The surface that the binder covers is a run of β-strands and connecting loops on an RHS repeat domain-containing protein from Escherichia coli. The sequence shown may be just one domain of that protein.

Target: GRRTEYGLKRRTEYGLNVVSGDITDITTPDGRETKFYYNDGNQLTAVVSPDGLESRREYDEPGRLVSETSRSGETVRYRYDDAHSELPATTTDATGSTRQMTWSRYGQLLAFTDCSGYQTRYEYD

Starting design, a 68-residue minibinder: MRVRFPDDDDSGEVVELPNDITAVGPFRQDGRRYLLVSAPGRYQLYDFDADTLEEISRAEYERRFRER

The predicted pose of the binder on its target:
Amino acid sequence: GRRTEYGLKRRTEYGLNVVSGDITDITTPDGRETKFYYNDGNQLTAVVSPDGLESRREYDEPGRLVSETSRSGETVRYRYDDAHSELPATTTDATGSTRQMTWSRYGQLLAFTDCSGYQTRYEYD
Amino acid sequence: MRVRFPDDDDSGEVVELPNDITAVGPFRQDGRRYLLVSAPGRYQLYDFDADTLEEISRAEYERRFRER
């Protein structure tokens, strides 16, 4: 058990699921606790801060990130095409502004289209 | 399982844990304070300043932490 700090040195502690490797919580020496929650695929779905505010993440069936919602309630959304399942083809920020990207088979950005529809293309050696 | 760091002095101490899990930290990189937990095929990076936890790829782990 813990004692008052006058007689013992307090340390950072964390909870761990030793099967999955998931960090489940972290407590700083001053007693502030951050909690982490996961889906059945061991992907992070929520972080609850010591003040009780929560950030959230959602994933599609293949496990790709499709939204992030900050502690202030602002959401960024992601869409993917089938050719590049790990790299988003479209992002939509909290203001509703969208951007579009195309990627090479090596993960290099080939084209970027801003929210006004202006496209920049990139060449690689 | 509850794990306590041996020290909070930012030395990057390594704690070996069951099932090939290793915890490193706390440590500083680029002025930010981190905890890294590695498990088979997984790397989780906690940022003490932002209170964020991210899963990073092996490639990102190698880029950020093996080549400095």

All structures here are models, and every effect on binding is calculated rather than measured. Each variant is made from, and compared with, the incumbent, the best design so far. Changed residues belong to the binder, and the residues they contact belong to the target.

What happens with Gln44Arg and Thr52Asp together? Gln44, on the binder's sixth strand, lies against Ile23 and hydrogen-bonds to its backbone and to Tyr38, while Thr52 has no lasting contact. The result is a predicted loss. Arg44 forms a salt bridge with Asp22 and a hydrogen bond to the Asn42 backbone, and Asp52 pairs with Arg57. These exposed charge pairs may not repay the loss of glutamine's close fit.

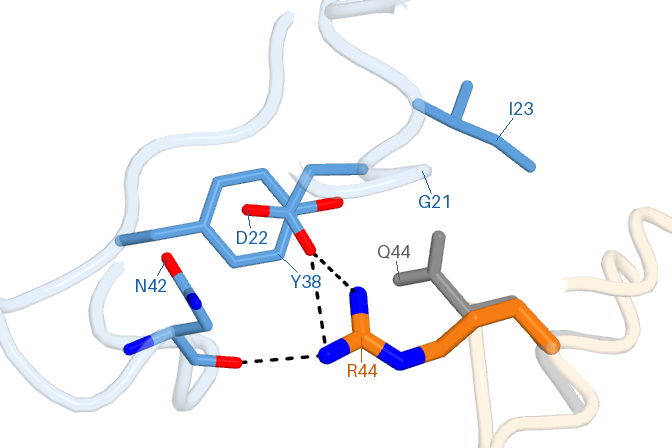
Gln44Arg near the target's Asp22, Ile23, Tyr38 and Asn42, with the old side chain gray, the new one orange and target residues blue. These views use one predicted model apiece and draw its polar contacts as dashes; the description keeps to bonds found in a majority of the models.

How does a variant with Ile21Val, Leu35Met and Glu54His fare? Ile21, on the third strand, touches Leu16 and Val18, Leu35 rests on Tyr14, and Glu54 has no regular partner. This variant underperforms in silico. Met35 keeps Tyr14 and His54 stays free, but the shorter Val21 reaches only Val18. Thinner hydrophobic cover is a plausible cause, though no change is isolated.

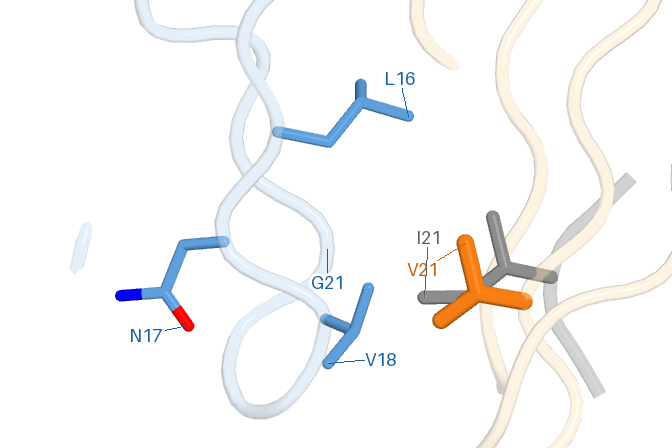
Ile21Val beside the target's Leu16 and Val18.

What does Asp51Glu do? The binder's Asp51, on its seventh strand, only grazes Thr34, Val47, Pro50 and Arg71. The change brings a predicted gain and becomes part of the incumbent. Glu51 forms salt bridges with Arg32 and Arg71, probably because its extra methylene carries the negative charge within their reach.

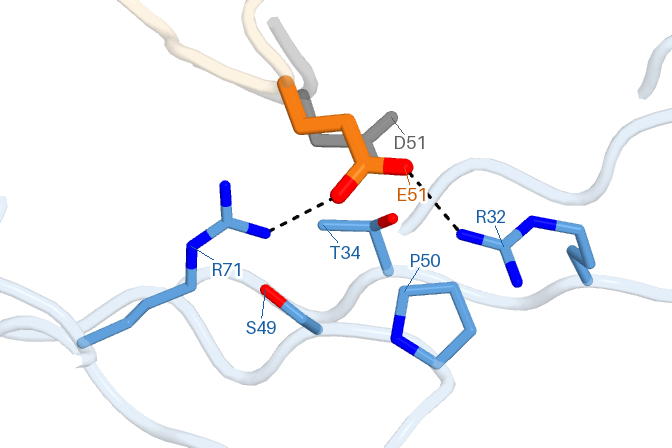
Asp51Glu with the target's Arg32, Pro50 and Arg71.

What about Val37Met, on the fifth strand, where valine sits against Tyr14 and Ile23? This design is expected to be a weaker binder. Met37 keeps those partners and adds Leu16, while the binder's Asp8 loses its hold on Arg11 and Thr12. The long, flexible side chain may fit less neatly than compact valine and disturb contacts farther away.

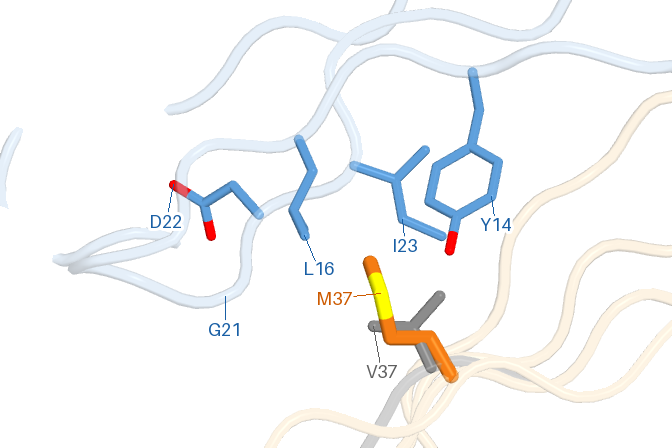
Val37Met among the target's Tyr14, Leu16 and Ile23.

How do Ala23Val and Glu51Ile affect the design? The binder's Ala23 lies against Tyr14, and Glu51 pairs with Arg32 and Arg71. Together the changes give a predicted loss. Val23 leaves Tyr14 and merely brushes Leu16, while Ile51 gives up the salt bridges for faint contact with Thr34 and Val47. Neither replaces what it removes, so either could be responsible.

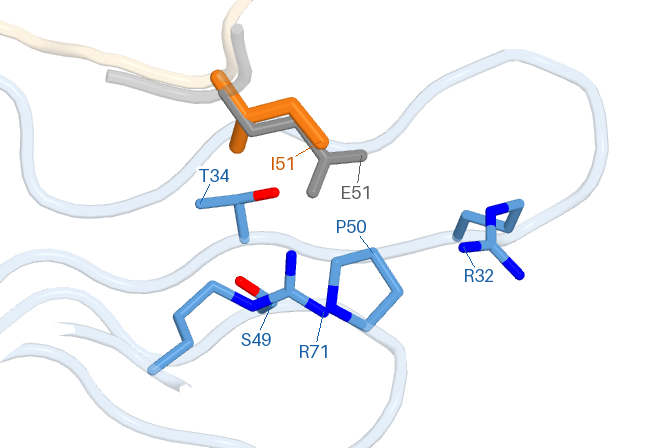
Glu51Ile near the target's Arg32, Thr34 and Arg71.

What follows from Ile21Ala, Phe48Leu and Glu51Asp? Ile21 covers Leu16 and Val18, the loop residue Phe48 meets Thr12 and Thr28, and Glu51 holds its arginine partners. The predicted loss is large. No reliable bound arrangement emerges, so there are no new contacts to read. Shrinking side chains at several separate sites may simply remove too much support.

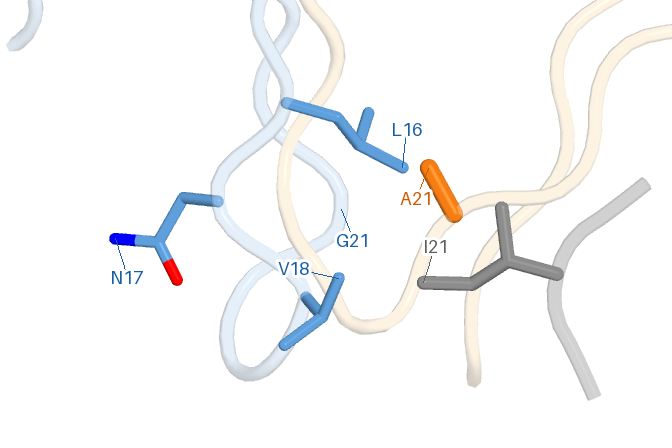
Ile21Ala near the target's Leu16 and Val18, with the variant overlaid on the earlier design's pose.

And if Pro6Gly and Phe48Trp accompany Glu51Asp? Pro6, in the first strand, accepts a backbone hydrogen bond from Arg11, Phe48 lies on Thr12 and Thr28, and Glu51 pairs with Arg32 and Arg71. The variant underperforms badly in silico, and its placement on the target is again uncertain. Glycine could loosen the strand, or tryptophan could crowd its site. Aspartate alone is an unlikely explanation, since the starting design docks with it.

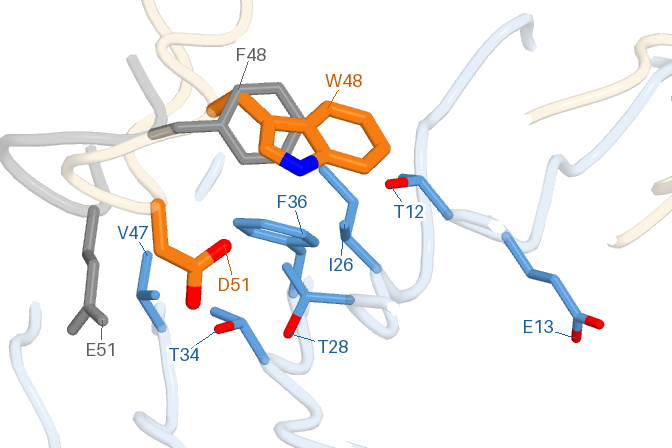
Glu51Asp and Phe48Trp near the target's Thr12, Ile26, Thr28 and Thr34, with the variant overlaid on the earlier design's pose.

What is the effect of Arg4Tyr? Arg4, in the first strand, leans on Arg11 and Glu13 and forms a salt bridge with the latter. Predicted binding is essentially unchanged, and the incumbent stays. Tyr4 lays its ring against Glu13, which suggests that this charge pair is replaceable.

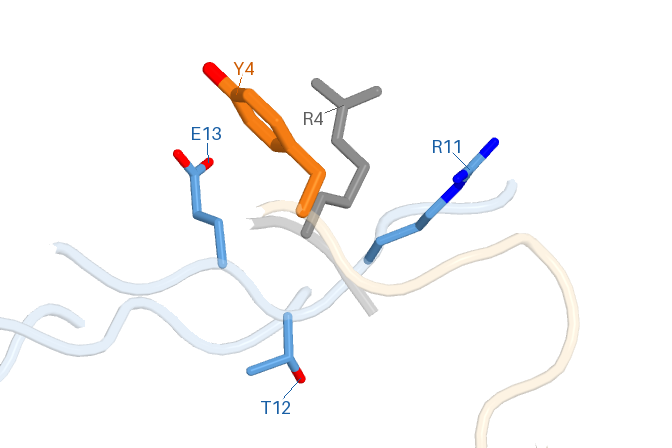
Arg4Tyr beside the target's Arg11 and Glu13.

What happens when Arg2Tyr, Pro6Ser and Asp7Gly all alter the first strand? Arg2 touches Glu13 and Tyr14 and pairs with Asp25, the Pro6 backbone bonds to Arg11, and Asp7 hardly meets Arg11. This variant outperforms in silico, and all three changes are carried forward. Tyr2 rests on Asn17 and Thr24, Ser6 adds a side-chain hydrogen bond to Arg11 and touches Glu13, and Gly7 pairs backbone to backbone with Thr12.

The strand has slid two residues along the target: the binder's Met1 now pairs with Val18 instead of Leu16, and Val3 with Leu16 instead of Tyr14. Removing proline, which lacks an amide hydrogen and restricts the backbone, may permit this register, but the credit belongs to the set.

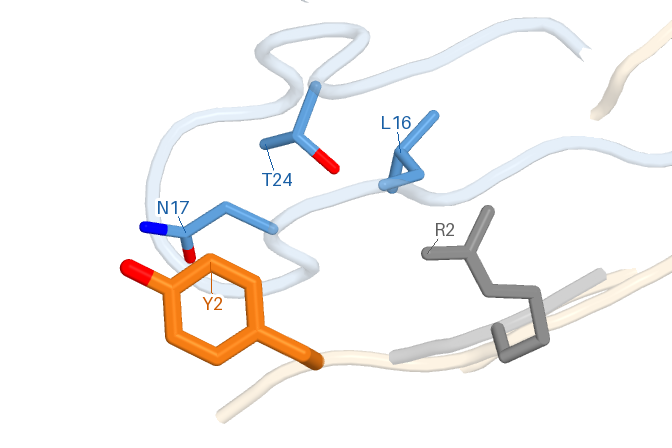
Arg2Tyr with the target's Leu16, Asn17 and Thr24, the old binder overlaid on the new pose.

How does Gly7Leu compare, given that glycine's contact is a backbone hydrogen bond with Thr12? There is no clear predicted gain or loss, so glycine is retained. Leu7 preserves the bond and reaches Tyr14, while the binder's Asp8 loses a salt bridge with Arg11. Backbone pairing appears to matter more here than the side chain.

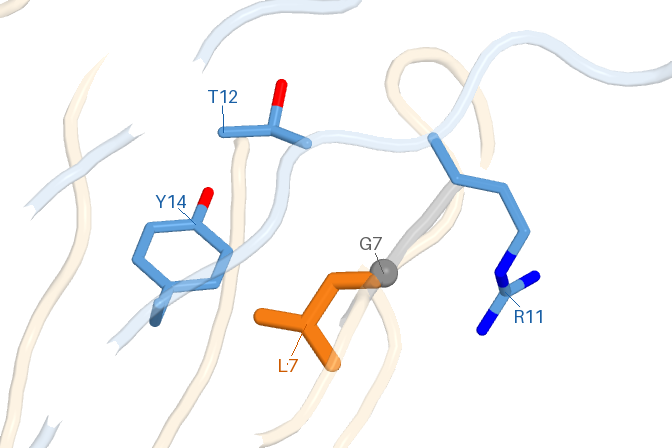
Gly7Leu near the target's Arg11, Thr12 and Tyr14.

What comes of Met1Gln with Glu51Trp? Met1 touches Val18 and pairs with its backbone, and Glu51, in the incumbent's present pose, only skims Arg71. The design is expected to be a stronger binder and takes over as incumbent. Gln1 keeps methionine's contacts, while Trp51 spreads across the target's Ser49, Pro50, Asp51 and Arg71. A broad aromatic ring suits the flat faces of proline and arginine, making tryptophan the likelier contributor, although it is not tested alone.

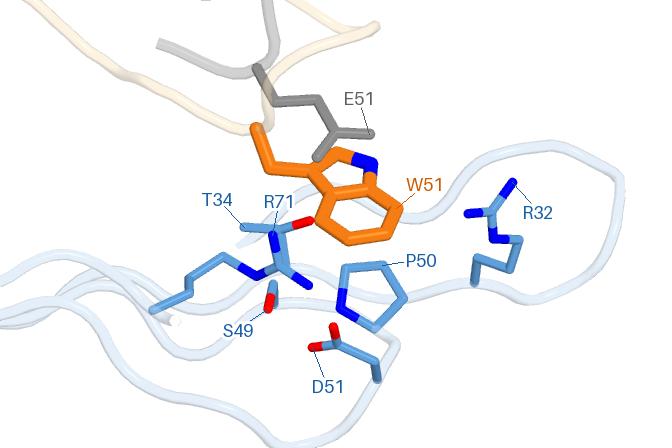
Glu51Trp with the target's Ser49, Pro50, Asp51 and Arg71.

How do Phe5Tyr, Pro18Asn and Phe48Leu fare together? Phe5 pairs with the Tyr14 backbone and lies on Tyr14 and Leu16, Pro18 touches Val18, and Phe48 spans Thr12, Tyr14, Ile26 and Thr28. A predicted loss follows. Tyr5 keeps the same partners and Asn18 bonds to the Val18 backbone, but Leu48 reaches only the threonines, and the binder's Ile21 slips off Leu16 and Val18. Reduced hydrophobic packing is a reasonable explanation.

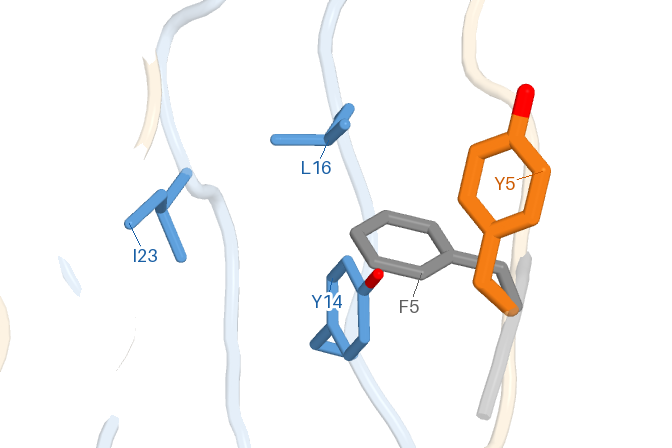
Phe5Tyr beside the target's Tyr14, Leu16 and Ile23.

What does Tyr2Gln do, where the ring rests on Asn17 and Thr24? The variant performs about as well in silico, and tyrosine stays. Gln2 makes only glancing contact with Leu16, Asn17 and Thr24, so the ring seems to contribute little by itself.

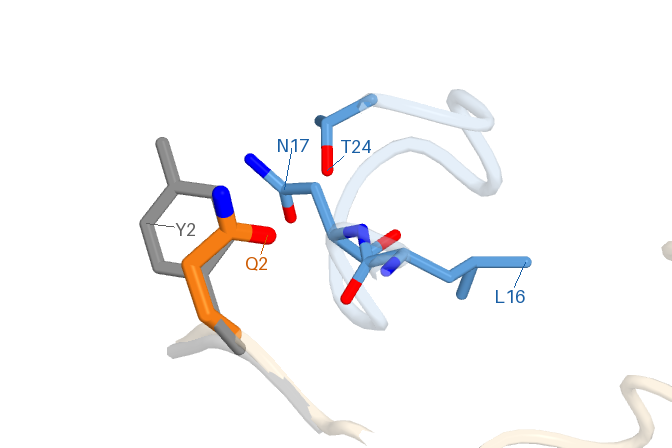
Tyr2Gln near the target's Leu16, Asn17 and Thr24.

What about Leu35Met alone, on the fifth strand opposite Tyr14? The prediction is level with the incumbent, which keeps leucine. Methionine is similarly sized and nonpolar, and it makes the same contact. This hints that the earlier loss involving Leu35Met came from Ile21Val or Glu54His, though the design has changed since.

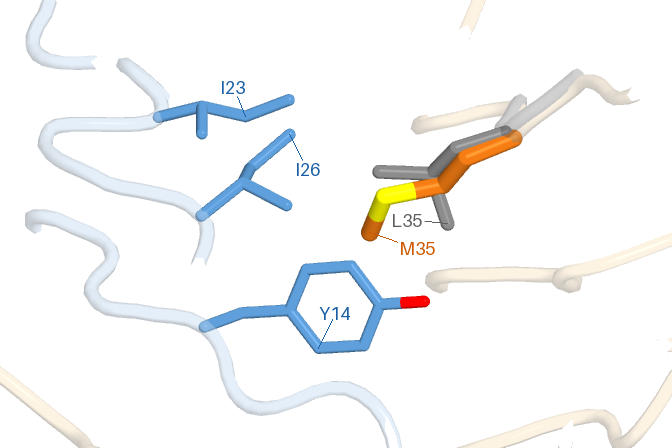
Leu35Met with the target's Tyr14, Ile23 and Ile26.

How does the design respond to Arg4Leu, Gln44Arg and Leu53Asn? Arg4 now pairs with Asp25, Gln44 lightly meets Gly21, Ile23 and Tyr38, and Leu53, on the seventh strand, nestles against Phe36 and Leu44. It is expected to be a much weaker binder. Leu4 touches Glu13 and Arg44 pairs with Asp22, while Asn53 leaves the hydrophobic patch and just brushes Asp22 and Tyr38. A polar amide is a poor substitute for leucine there, but the lost Asp25 salt bridge and Arg44, present in an earlier loss, may share the blame.

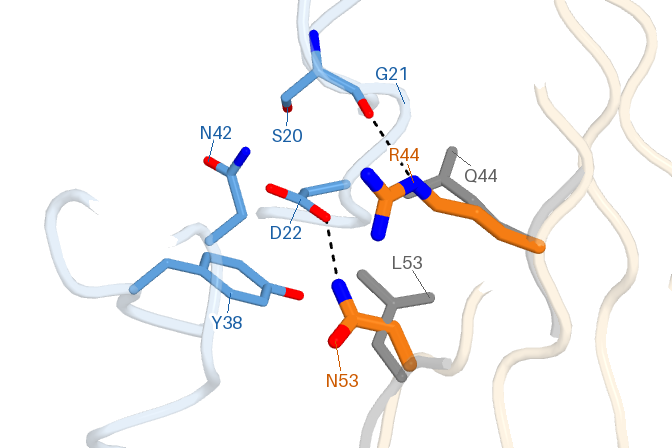
Leu53Asn and Gln44Arg near the target's Asp22, Tyr38 and Asn42, the old binder overlaid on the new pose.

What results from Val3Arg and Pro26Ser? Val3 pairs with the Leu16 backbone and touches Leu16 and Val18, while Pro26, in a loop, scarcely reaches Thr12 and Tyr14. The pair underperforms in silico. Arg3 keeps the backbone bond and Val18 but loses the packing with Leu16, and Ser26 makes no persistent contact. A charged side chain probably suits this nonpolar spot poorly, and the loop may also miss proline's stiffness.

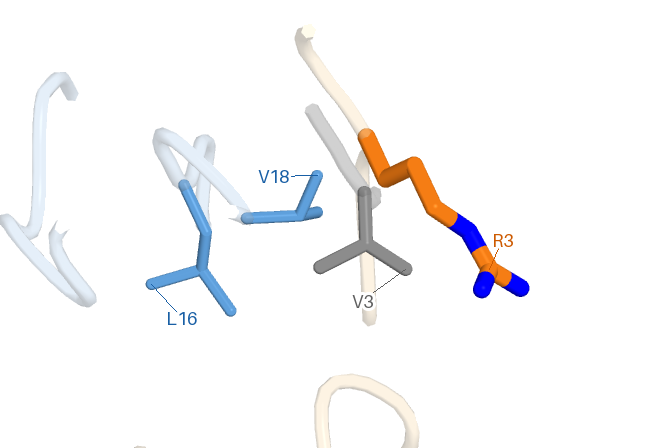
Val3Arg beside the target's Leu16 and Val18.

What do Ile21Arg, Leu35Ser and Trp51Leu do together? Ile21 covers Leu16 and Val18, Leu35 meets Tyr14, and Trp51 lies across the target's Ser49, Pro50, Asp51 and Arg71. They produce a large predicted loss. Arg21 turns to Gly21, Ser35 still touches Tyr14 and hydrogen-bonds to it, and Leu51 only grazes its surroundings. Nonpolar contact probably dwindles at several sites, and a new hydrogen bond does not make up for it.

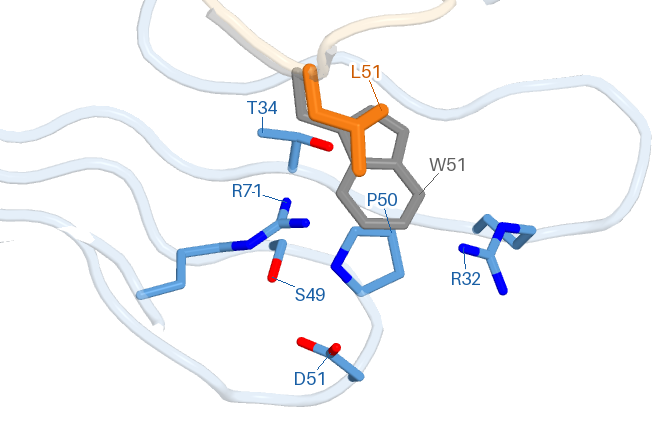
Trp51Leu near the target's Ser49, Pro50, Asp51 and Arg71.

How does Tyr2His compare, with tyrosine lying on Asn17 and Thr24? Predicted binding hardly moves, and the incumbent remains. His2 touches Gly15, Leu16 and Thr24 and hydrogen-bonds to Thr24. Like the glutamine result, this suggests a tolerant position.

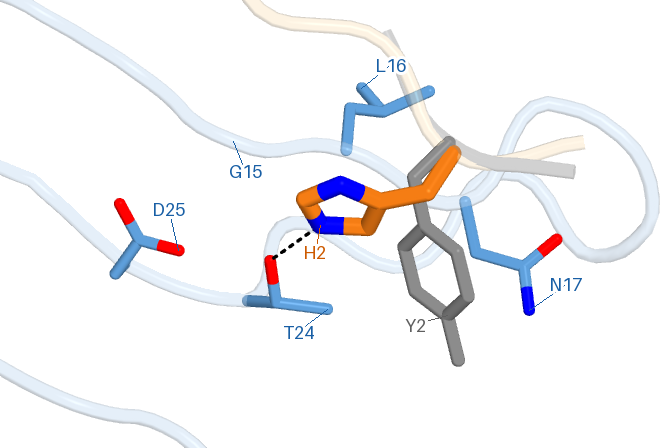
Tyr2His with the target's Gly15, Leu16 and Thr24.

The best design overall carries Met1Gln, Arg2Tyr, Pro6Ser, Asp7Gly and Asp51Trp. It is expected to be a much stronger binder than the starting design, and its interface is modelled with confidence.

Final design: QYVRFSGDDDSGEVVELPNDITAVGPFRQDGRRYLLVSAPGRYQLYDFDAWTLEEISRAEYERRFRER

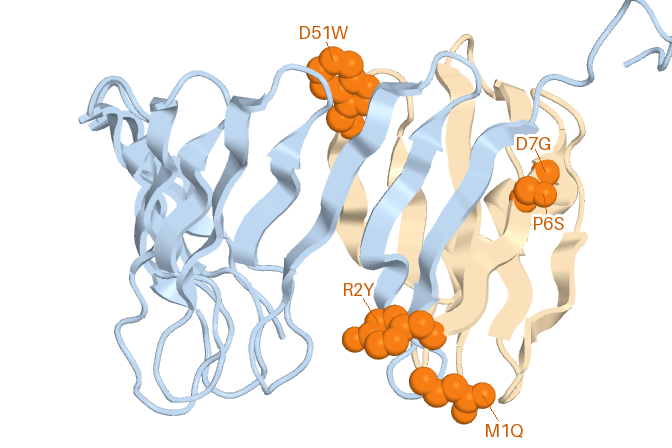
The whole final complex, with the target pale blue, the binder pale orange and side chains that differ from the start as orange spheres.

For this target, the predictions favor a binder strand that pairs along the target's backbone, with binder positions 1, 3, 5 and 7 opposite Val18, Leu16, Tyr14 and Thr12. Nonpolar side chains carry much of the rest: the binder's Val3, Phe5 and Ile21 over Leu16 and its neighbors, leucine or methionine at 35 on Tyr14, compact Val37 on Ile23, Tyr46 and Phe48 around Ile26, and Leu53 against Phe36 and Leu44. Position 51 does best with a side chain that reaches the region around Arg71, as glutamate does by charge in the earlier pose and tryptophan by packing in the later one. Around this core, the binder's Ser6, Asp8 and Glu13 meet Arg11, and its Arg4 and Arg42 pair with Asp25 and Asp22. Positions 2 and 7 accept varied side chains.

The predictions disfavor methionine at 37 and, on the less direct evidence of combined changes, smaller or charged residues at 21, arginine at 3 or 44, replacement of Phe48, a polar residue at 53, and aspartate or aliphatic residues at 51. New salt bridges or hydrogen bonds are not predicted to pay when they come at the cost of hydrophobic packing.